# Editing a nanobody against a Chryseobacterium MORN repeat protein

The target is a MORN repeat protein from Chryseobacterium.

Target sequence: MKYFFLVFFLAITSCISDENLRLQSNSKYQGNYIGNFKGDLSGEIKFNVSDTGNMEGTIYYTTSNISESISGYVMISGKFDATTKAGLSFSGYLNDKSMNGKWTKGNLTGNYEFYKK

Starting nanobody, numbered sequentially rather than by an antibody scheme: QVQLVESGGGSVQAGGSLRLSCAASGRTSSLYFMAWFRQAPGKERENVAVIDLRTDWTYYAESVKGRFTISRDNAKNTVYLQMNSLKPEDTAVYYCAAVSGASIDFTDPGSYDYWGQGTQVTVSS

Predicted starting complex, target first:
């Protein structure tokens, strides 16, 4: 966790690969994304990926009218992980088209679909 | 810290239109959601529409969906409620509300920290 954040902030830590830091400073996943999730819970998501690979956005649950902020990271490979404080978690791979996968929140689960705008 | 001022209320015949405005001032850069609520005599204050100021995501109560539109200007300090096809049931005091918290029940009046004074909308049959 700690070293993961250091990579994102282009910190000069002696053993962290400059390749990861340089590539994250021009992330090809940068942009705005929209999507939905369904299953044991349902909702919408909107998030941005920064040029350093940081994910920031908002979850809007359709059944409870609750919102949560969500944050995470996209690695150079496209692998991402994003979570809310309440434990809603998305992981998978981003690309230039539609992205599909499974989300979890404790014992609850379902599927998501994201699109880049 | 944040002040909200509504305008645009008034009287209109059923089927007509009104546009409400809510001007936000003060420390507006921390705001996450702005919303419109309404309260008819003898009823509880209810959510009408919500906008996420960071993503432009919008929500509408079922009773107004397709007739009302929430939007904001380019400066993002004013939100609007365009109210079309008005019905007598839309008669209420309309309130603008705002909050800095990102993790809320966005339809609950209790989630909102800042409130305007309210503006009366009256729809006659």
């Amino acid at each position: 966790m700690k070293y993961f954040f250091l990579v994102f902030f282009l910190a000069i830590t002696s053993c962290i690969s400059d390749e990861n830091l340089r590539l994250q400073s021009n992330s090809k996943y940068q942009g705005n994304y929209i999507g939905n999730f369904k299953g044991d819970l349902s909702g919408e998501i909107k998030f941005n990926v920064s040029d350093t690979g940081n994910m920031e956005g908002t979850i809007y649950y359709t059944t409870s009218n609750i919102s949560e902020s969500i944050s995470g990271y996209v690695m150079i490979s496209g692998k991402f992980d994003a979570t809310t404080k309440a434990g809603l978690s998305f992981s998978g791979y981003l690309n230039d088209k539609s992205m599909n996968g499974k989300w979890t929140k404790g014992n609850l689960t379902g599927n998501y679909e994201f699109y880049k705008k | 810290q944040v002040q909200l001022v509504e305008s645009g209320g008034g009287s209109v015949q059923a089927g007509g239109s009104l546009r409400l405005s809510c001007a936000a001032s003060g420390r507006t850069s921390s705001l996450y959601f702005m919303a419109w609520f309404r309260q008819a005599p003898g009823k509880e204050r209810e959510n009408v529409a919500v906008i996420d100021l960071r993503t432009d995501w919008t929500y509408y109560a079922e009773s107004v969906k397709g007739r009302f539109t929430i939007s904001r200007d380019n400066a993002k300090n004013t939100v609007y409620l365009q109210m079309n096809s008005l019905k007598p049931e839309d008669t209420a005091v309309y309130y603008c509300a705002a909050v800095s918290g990102a993790s809320i029940d966005f339809t609950d009046p209790g989630s909102y920290d800042y409130w305007g004074q309210g503006t009366q909308v009256t729809v006659s049959s």

Every structure and every effect on binding described here is predicted by computation, not measured.

## Variant 1: D52T

Q: The binder's D52, in CDR2, hydrogen-bonds to target T58 and Y60 and rests against Y60. What is the net effect on binding when the starting design takes the edit D52T?

A: A large predicted loss, and no reliable placement on the target. Threonine's hydroxyl may be a poor substitute for a carboxylate that accepts hydrogen bonds through two oxygens. The starting design remains the current lead.

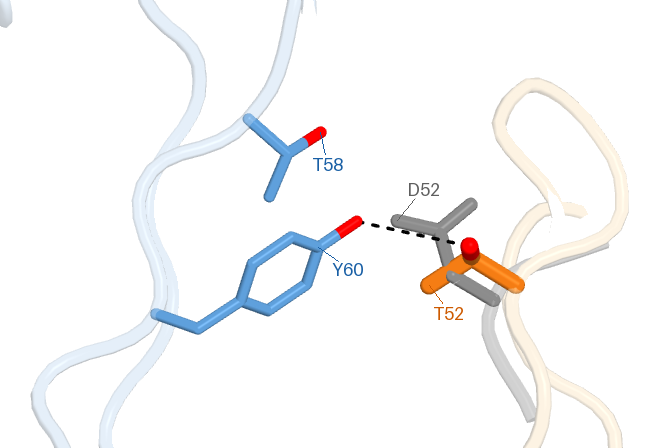
D52T with target T58 and Y60, showing the old side chain in gray, the new one in orange and target residues in blue. In every panel, a dashed line is a polar contact in that particular model; the text goes by what most predictions agree on, which may be fewer bonds.

## Variant 2: D52V

Q: D52V puts a nonpolar side chain in place of the aspartate that bonds to target T58 and Y60. True or false: compared with the current lead, binding changes very little.

A: False; predicted binding deteriorates sharply. The nanobody shifts, V52 only grazes target N54, and binder F33 and W57 lose packing contacts. Valine's side chain cannot hydrogen-bond, which suggests that the aspartate's polar contacts help position the binder.

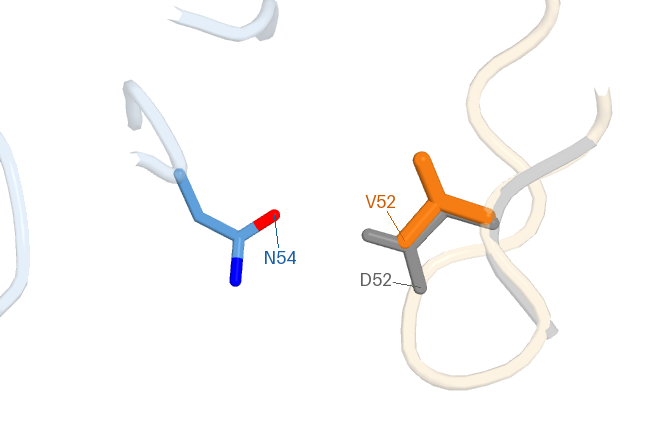
D52V with target N54, the earlier binder superimposed on the variant.

## Variant 3: F33I, A102G and I104F

Q: The binder's F33, in CDR1, lies against target Y60 and S67, while A102 and I104, in CDR3, bond to S67 through their backbones. Does a variant with F33I, A102G and I104F bind less well than the current lead?

A: Yes, far less well in the prediction, which finds no dependable pose. Glycine may loosen the loop and phenylalanine may crowd it, but no single edit can be blamed.

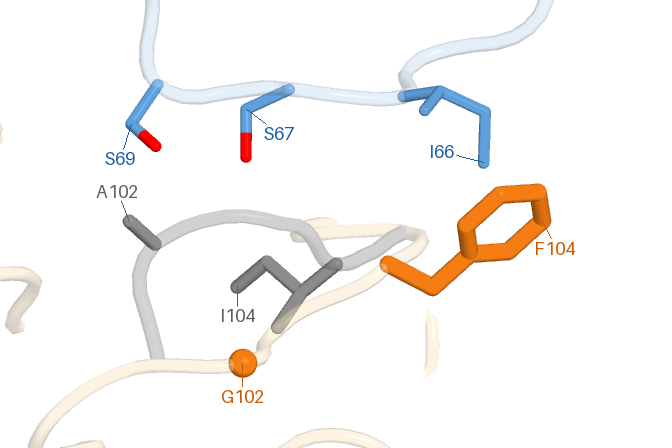
I104F and A102G, overlaid on the earlier design's pose, with target I66, S67 and S69.

## Variant 4: S103H

Q: The binder's S103, in CDR3, touches target E68. Is S103H worth making?

A: Probably not; binding is predicted to fall steeply, and the binding position becomes uncertain. An imidazole ring may be hard to fit between two residues whose backbones both bond to target S67.

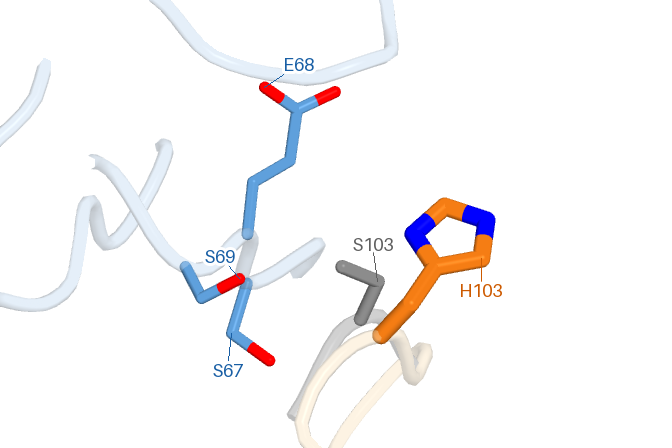
S103H, overlaid on the earlier design's pose, with target S67, E68 and S69.

## Variant 5: F33Q

Q: F33Q swaps the CDR1 ring that meets target Y60 and S67 for a flexible amide. Does it reduce binding?

A: No, predicted binding holds at about the same level. Q33 hydrogen-bonds to target S67, while binder D52 loses its bond to target T58 and binder I104 loses one to S67. The new polar contact may offset what is given up. The current lead keeps F33.

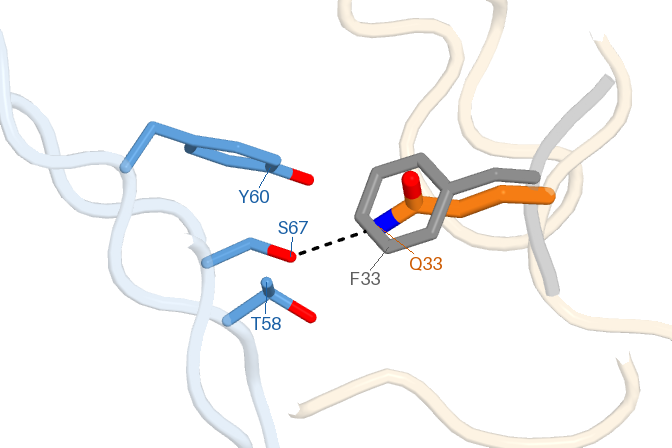
F33Q with target T58, Y60 and S67.

## Variant 6: S103N

Q: S103N replaces the CDR3 serine beside target E68 with asparagine. What is the net effect on binding?

A: A predicted gain, so S103N enters the current lead. N103 hydrogen-bonds to the backbone of target S69. Its amide reaches farther than serine's hydroxyl with less bulk than histidine, and plausibly extends the row of hydrogen bonds along this target strand.

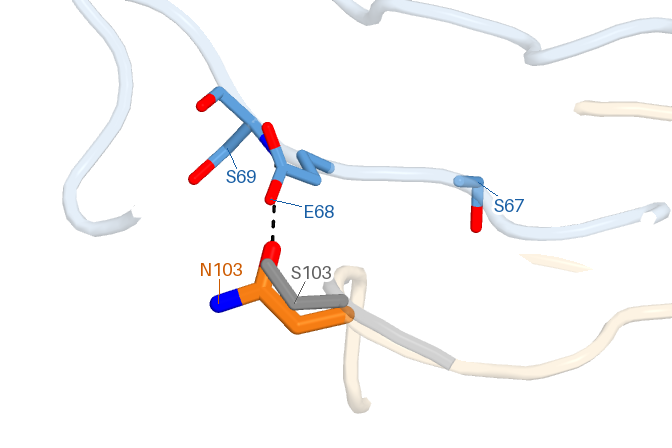
S103N with target S67, E68 and S69.

## Variant 7: G101N

Q: The binder's G101, in CDR3, has no lasting contact with the target. True or false: G101N changes the current lead's binding very little.

A: False; modelled binding deteriorates greatly. N101 makes no lasting contact either, yet the nanobody adopts a different pose. Contacts at this position do not explain the loss. Perhaps the loop needs glycine's small size or backbone freedom.

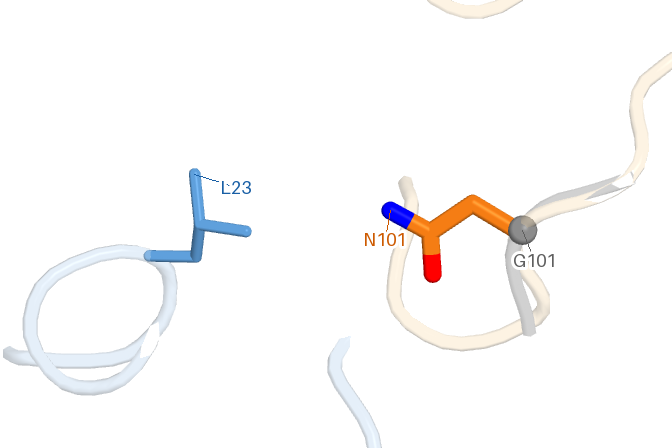
G101N with target L23, the earlier binder superimposed on the variant.

## Variant 8: F106Y

Q: The binder's F106, in CDR3, sits against target N65 and I66 and shares a backbone hydrogen bond with N65. Does the F106Y variant bind less well than the current lead?

A: Yes, it is predicted to bind far less well, and no trustworthy pose emerges. Tyrosine adds only a hydroxyl, but that group may be costly to fit or bury here.

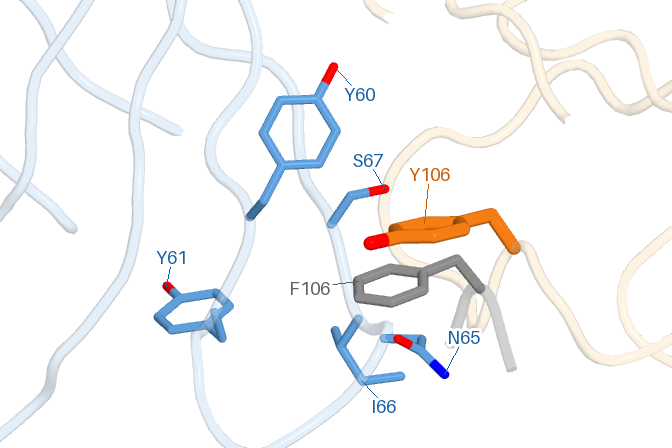
F106Y with target Y60, Y61, N65, I66 and S67.

## Variant 9: D105R

Q: The binder's D105, in CDR3, leans on target N65 and I66. Is reversing its charge with D105R worthwhile?

A: Probably, yes. A gain in binding is predicted, and D105R joins S103N in the current lead. R105 stays against target I66 and hydrogen-bonds to the backbone of target S64. Arginine's long stem and hydrogen-bond donors likely suit both jobs, and its charge may agree with a target face carrying E44 and E68.

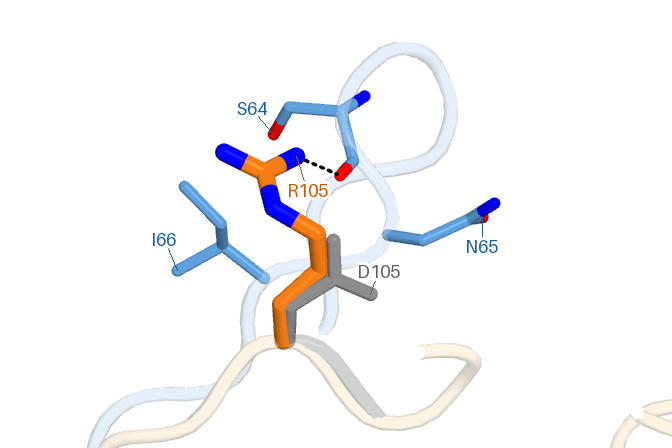
D105R with target S64, N65 and I66.

## Variant 10: F33Y, T55Q and N103V

Q: Binder F33 touches target Y60 and S67, and binder N103 bonds to target S69. In CDR2, T55 bonds to target Y60 and meets target K46 through packing and a backbone hydrogen bond. Do F33Y, T55Q and N103V together reduce binding?

A: Yes, predicted binding drops a long way. Y33 bonds to target S67, but Q55 lacks the bond to Y60, and V103 touches target E68 without bonding to S69. Binder Y32 and D52 also lose their bonds to target T58. The thinner polar network may be responsible, though the edits cannot be separated.

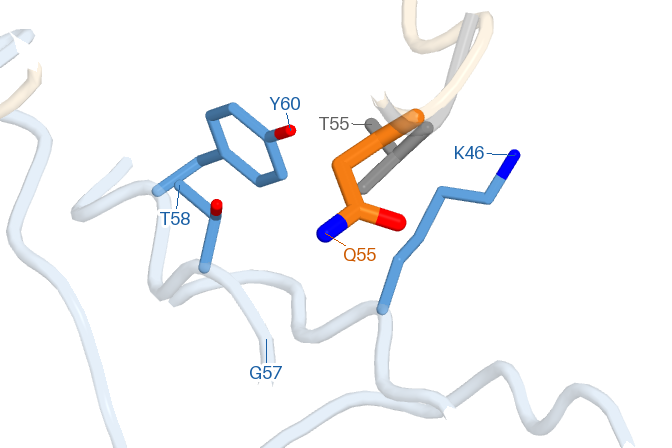
T55Q with target K46, G57, T58 and Y60.

## Variant 11: D52P

Q: Binder D52 still bonds to target T58 and Y60 in the current lead. What is the net effect of D52P?

A: A large computed loss in binding, with no convincing pose. Proline removes the carboxylate, as threonine and valine do, and may also distort the CDR2 backbone.

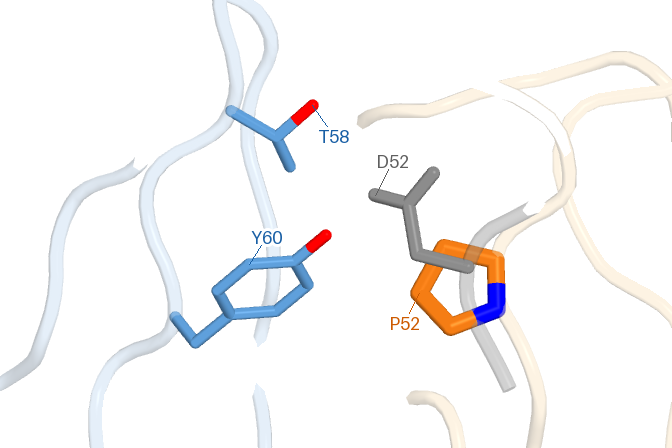
D52P with target T58 and Y60.

## Variant 12: Y32L, T55W and W57Y

Q: In CDR1, Y32 touches and bonds to target T58. In CDR2, T55 and W57 both contact target K46 and Y60, and W57 bonds to target E44. True or false: Y32L, T55W and W57Y together change binding very little.

A: False; predicted binding improves, and the current lead takes all three edits. W55 spreads across target K46, F47, N48, E56 and G57 and hydrogen-bonds to T58. Y57 still rests on target K46 and Y60 but lacks the E44 bond. L32 has no persistent contact, and binder D52 releases T58. The broad indole plausibly outweighs these losses, although this variant alone cannot assign credit.

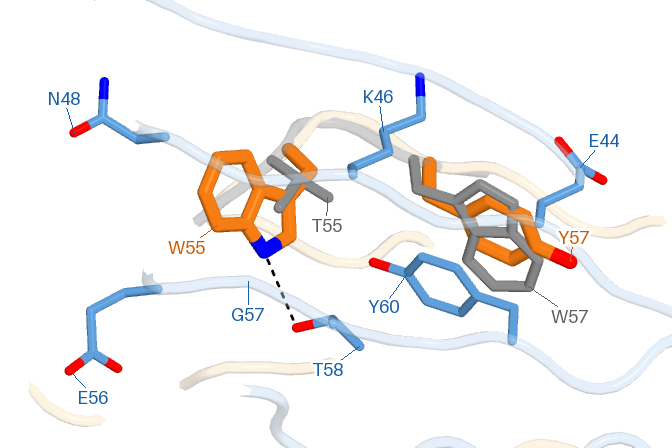
T55W and W57Y with target E44, K46, N48, E56, G57, T58 and Y60.

## Variant 13: N103G, I104T and F106Y

Q: In CDR3, N103 bonds to target S69, I104 pairs backbones with target S67, and F106 contacts target Y60, N65 and I66. Does a variant with N103G, I104T and F106Y bind less well than the current lead?

A: Yes, far less well by prediction. All three new residues make backbone bonds to the target strand, but the S69 bond disappears, Y106 lacks the contact with target Y60, and binder A102 loses its bond to S67. Backbone pairing alone seems insufficient. F106Y is a suspect given its result alone, but the other edits may contribute.

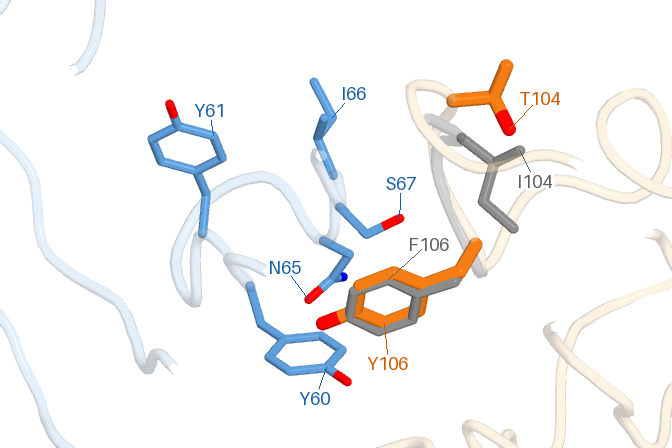
F106Y and I104T with target Y60, Y61, N65, I66 and S67.

## Variant 14: R54N

Q: The binder's R54, in CDR2, hydrogen-bonds to target T58. Is there a case for R54N?

A: Probably not; binding is expected to fall sharply. The asparagine finds no stable partner. Binder D56 gains a backbone bond to target K46, but binder W55, I104 and F106 each lose a contact. Asparagine is probably too short to reach T58, and the disturbance appears to spread to CDR3.

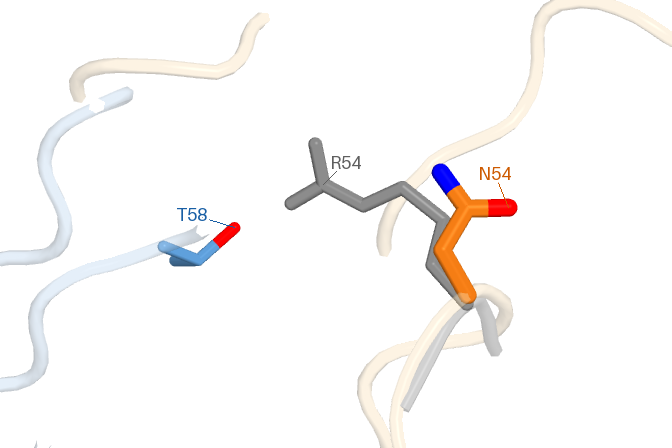
R54N with target T58.

## Variant 15: R105W

Q: The binder's R105 bonds to the backbone of target S64 and lies along target I66. Does R105W reduce binding?

A: Yes, it reduces predicted binding. W105 keeps both contacts and also touches target N65, while binder F106 loses its contact with target Y60. That lost packing, or the missing positive charge, may cost more than the larger side chain adds.

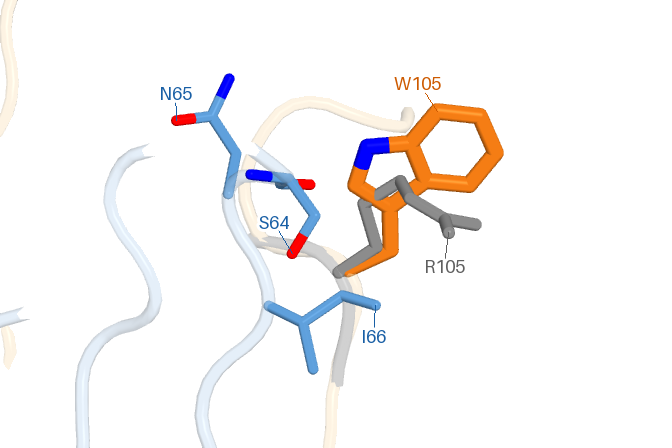
R105W with target S64, N65 and I66.

## Variant 16: W55T

Q: The binder's W55 covers target K46, F47, N48, E56 and G57 and bonds to T58. What is the net effect of restoring threonine with W55T?

A: A net loss in predicted binding. T55 recovers its original contacts with target K46 and Y60 but covers much less surface, and binder Y57 and I104 each lose a contact. Because L32 and Y57 remain, this comparison isolates position 55: tryptophan helps in this setting, probably by spanning two target strands.

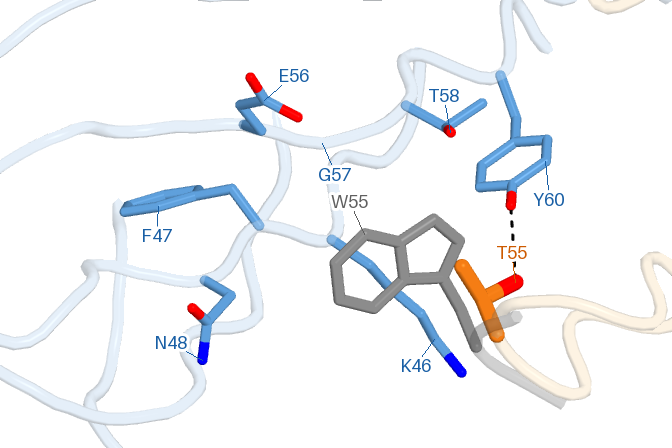
W55T with target K46, F47, N48, E56, G57, T58 and Y60.

## Variant 17: W55Y, Y59E and F106L

Q: In CDR2, W55 covers the patch around target K46 and G57, and Y59 touches target N65. In CDR3, F106 meets target Y60, N65 and I66. True or false: W55Y, Y59E and F106L together change binding very little.

A: False; computed binding deteriorates severely. The nanobody shifts, none of the new residues holds a steady contact, and binder R105 leaves target S64 and I66. Replacing three aromatics with smaller side chains probably removes too much packing, though each edit's share is unknown.

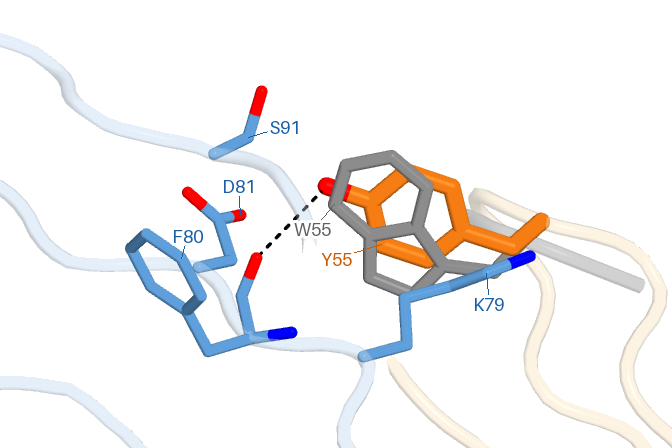
W55Y with target K79, F80, D81 and S91, the earlier binder superimposed on the variant.

## The final design and what the target favors

The best design is variant 12, which carries Y32L, T55W, W57Y, S103N and D105R. It is predicted to bind far better than the starting nanobody, with a confidently modelled interface.

Final sequence: QVQLVESGGGSVQAGGSLRLSCAASGRTSSLLFMAWFRQAPGKERENVAVIDLRWDYTYYAESVKGRFTISRDNAKNTVYLQMNSLKPEDTAVYYCAAVSGANIRFTDPGSYDYWGQGTQVTVSS

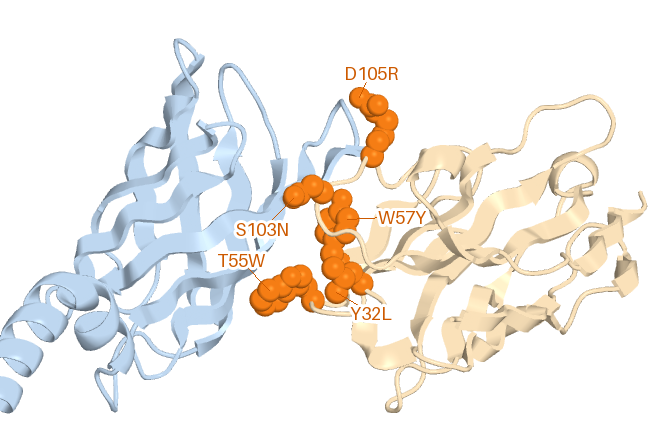
The whole final complex, with the target in pale blue, the binder in pale orange and the side chains that differ from the start as orange spheres.

The predictions favor a CDR3 whose backbone, at A102, I104 and F106, hydrogen-bonds to the target strand carrying N65 and S67. Its side chains refine that fit: a compact amide at 103 reaches target S69, a long, positive hydrogen-bond donor at 105 reaches target S64, and a plain phenyl ring at 106 settles against target Y60, N65 and I66.

In CDR2, they favor aspartate at 52 for target Y60, arginine at 54 for target T58, and a broad tryptophan at 55 across the strands. Tyrosines at 57 and 59 add packing, though neither is tested alone. Binder position 33 is more forgiving, accepting glutamine in the starting design.

The predictions argue against replacing binder D52, shortening R54 or shrinking W55, and against histidine at 103, tryptophan at 105 or tyrosine at 106. They also favor keeping binder G101, which appears to matter even without a steady contact of its own.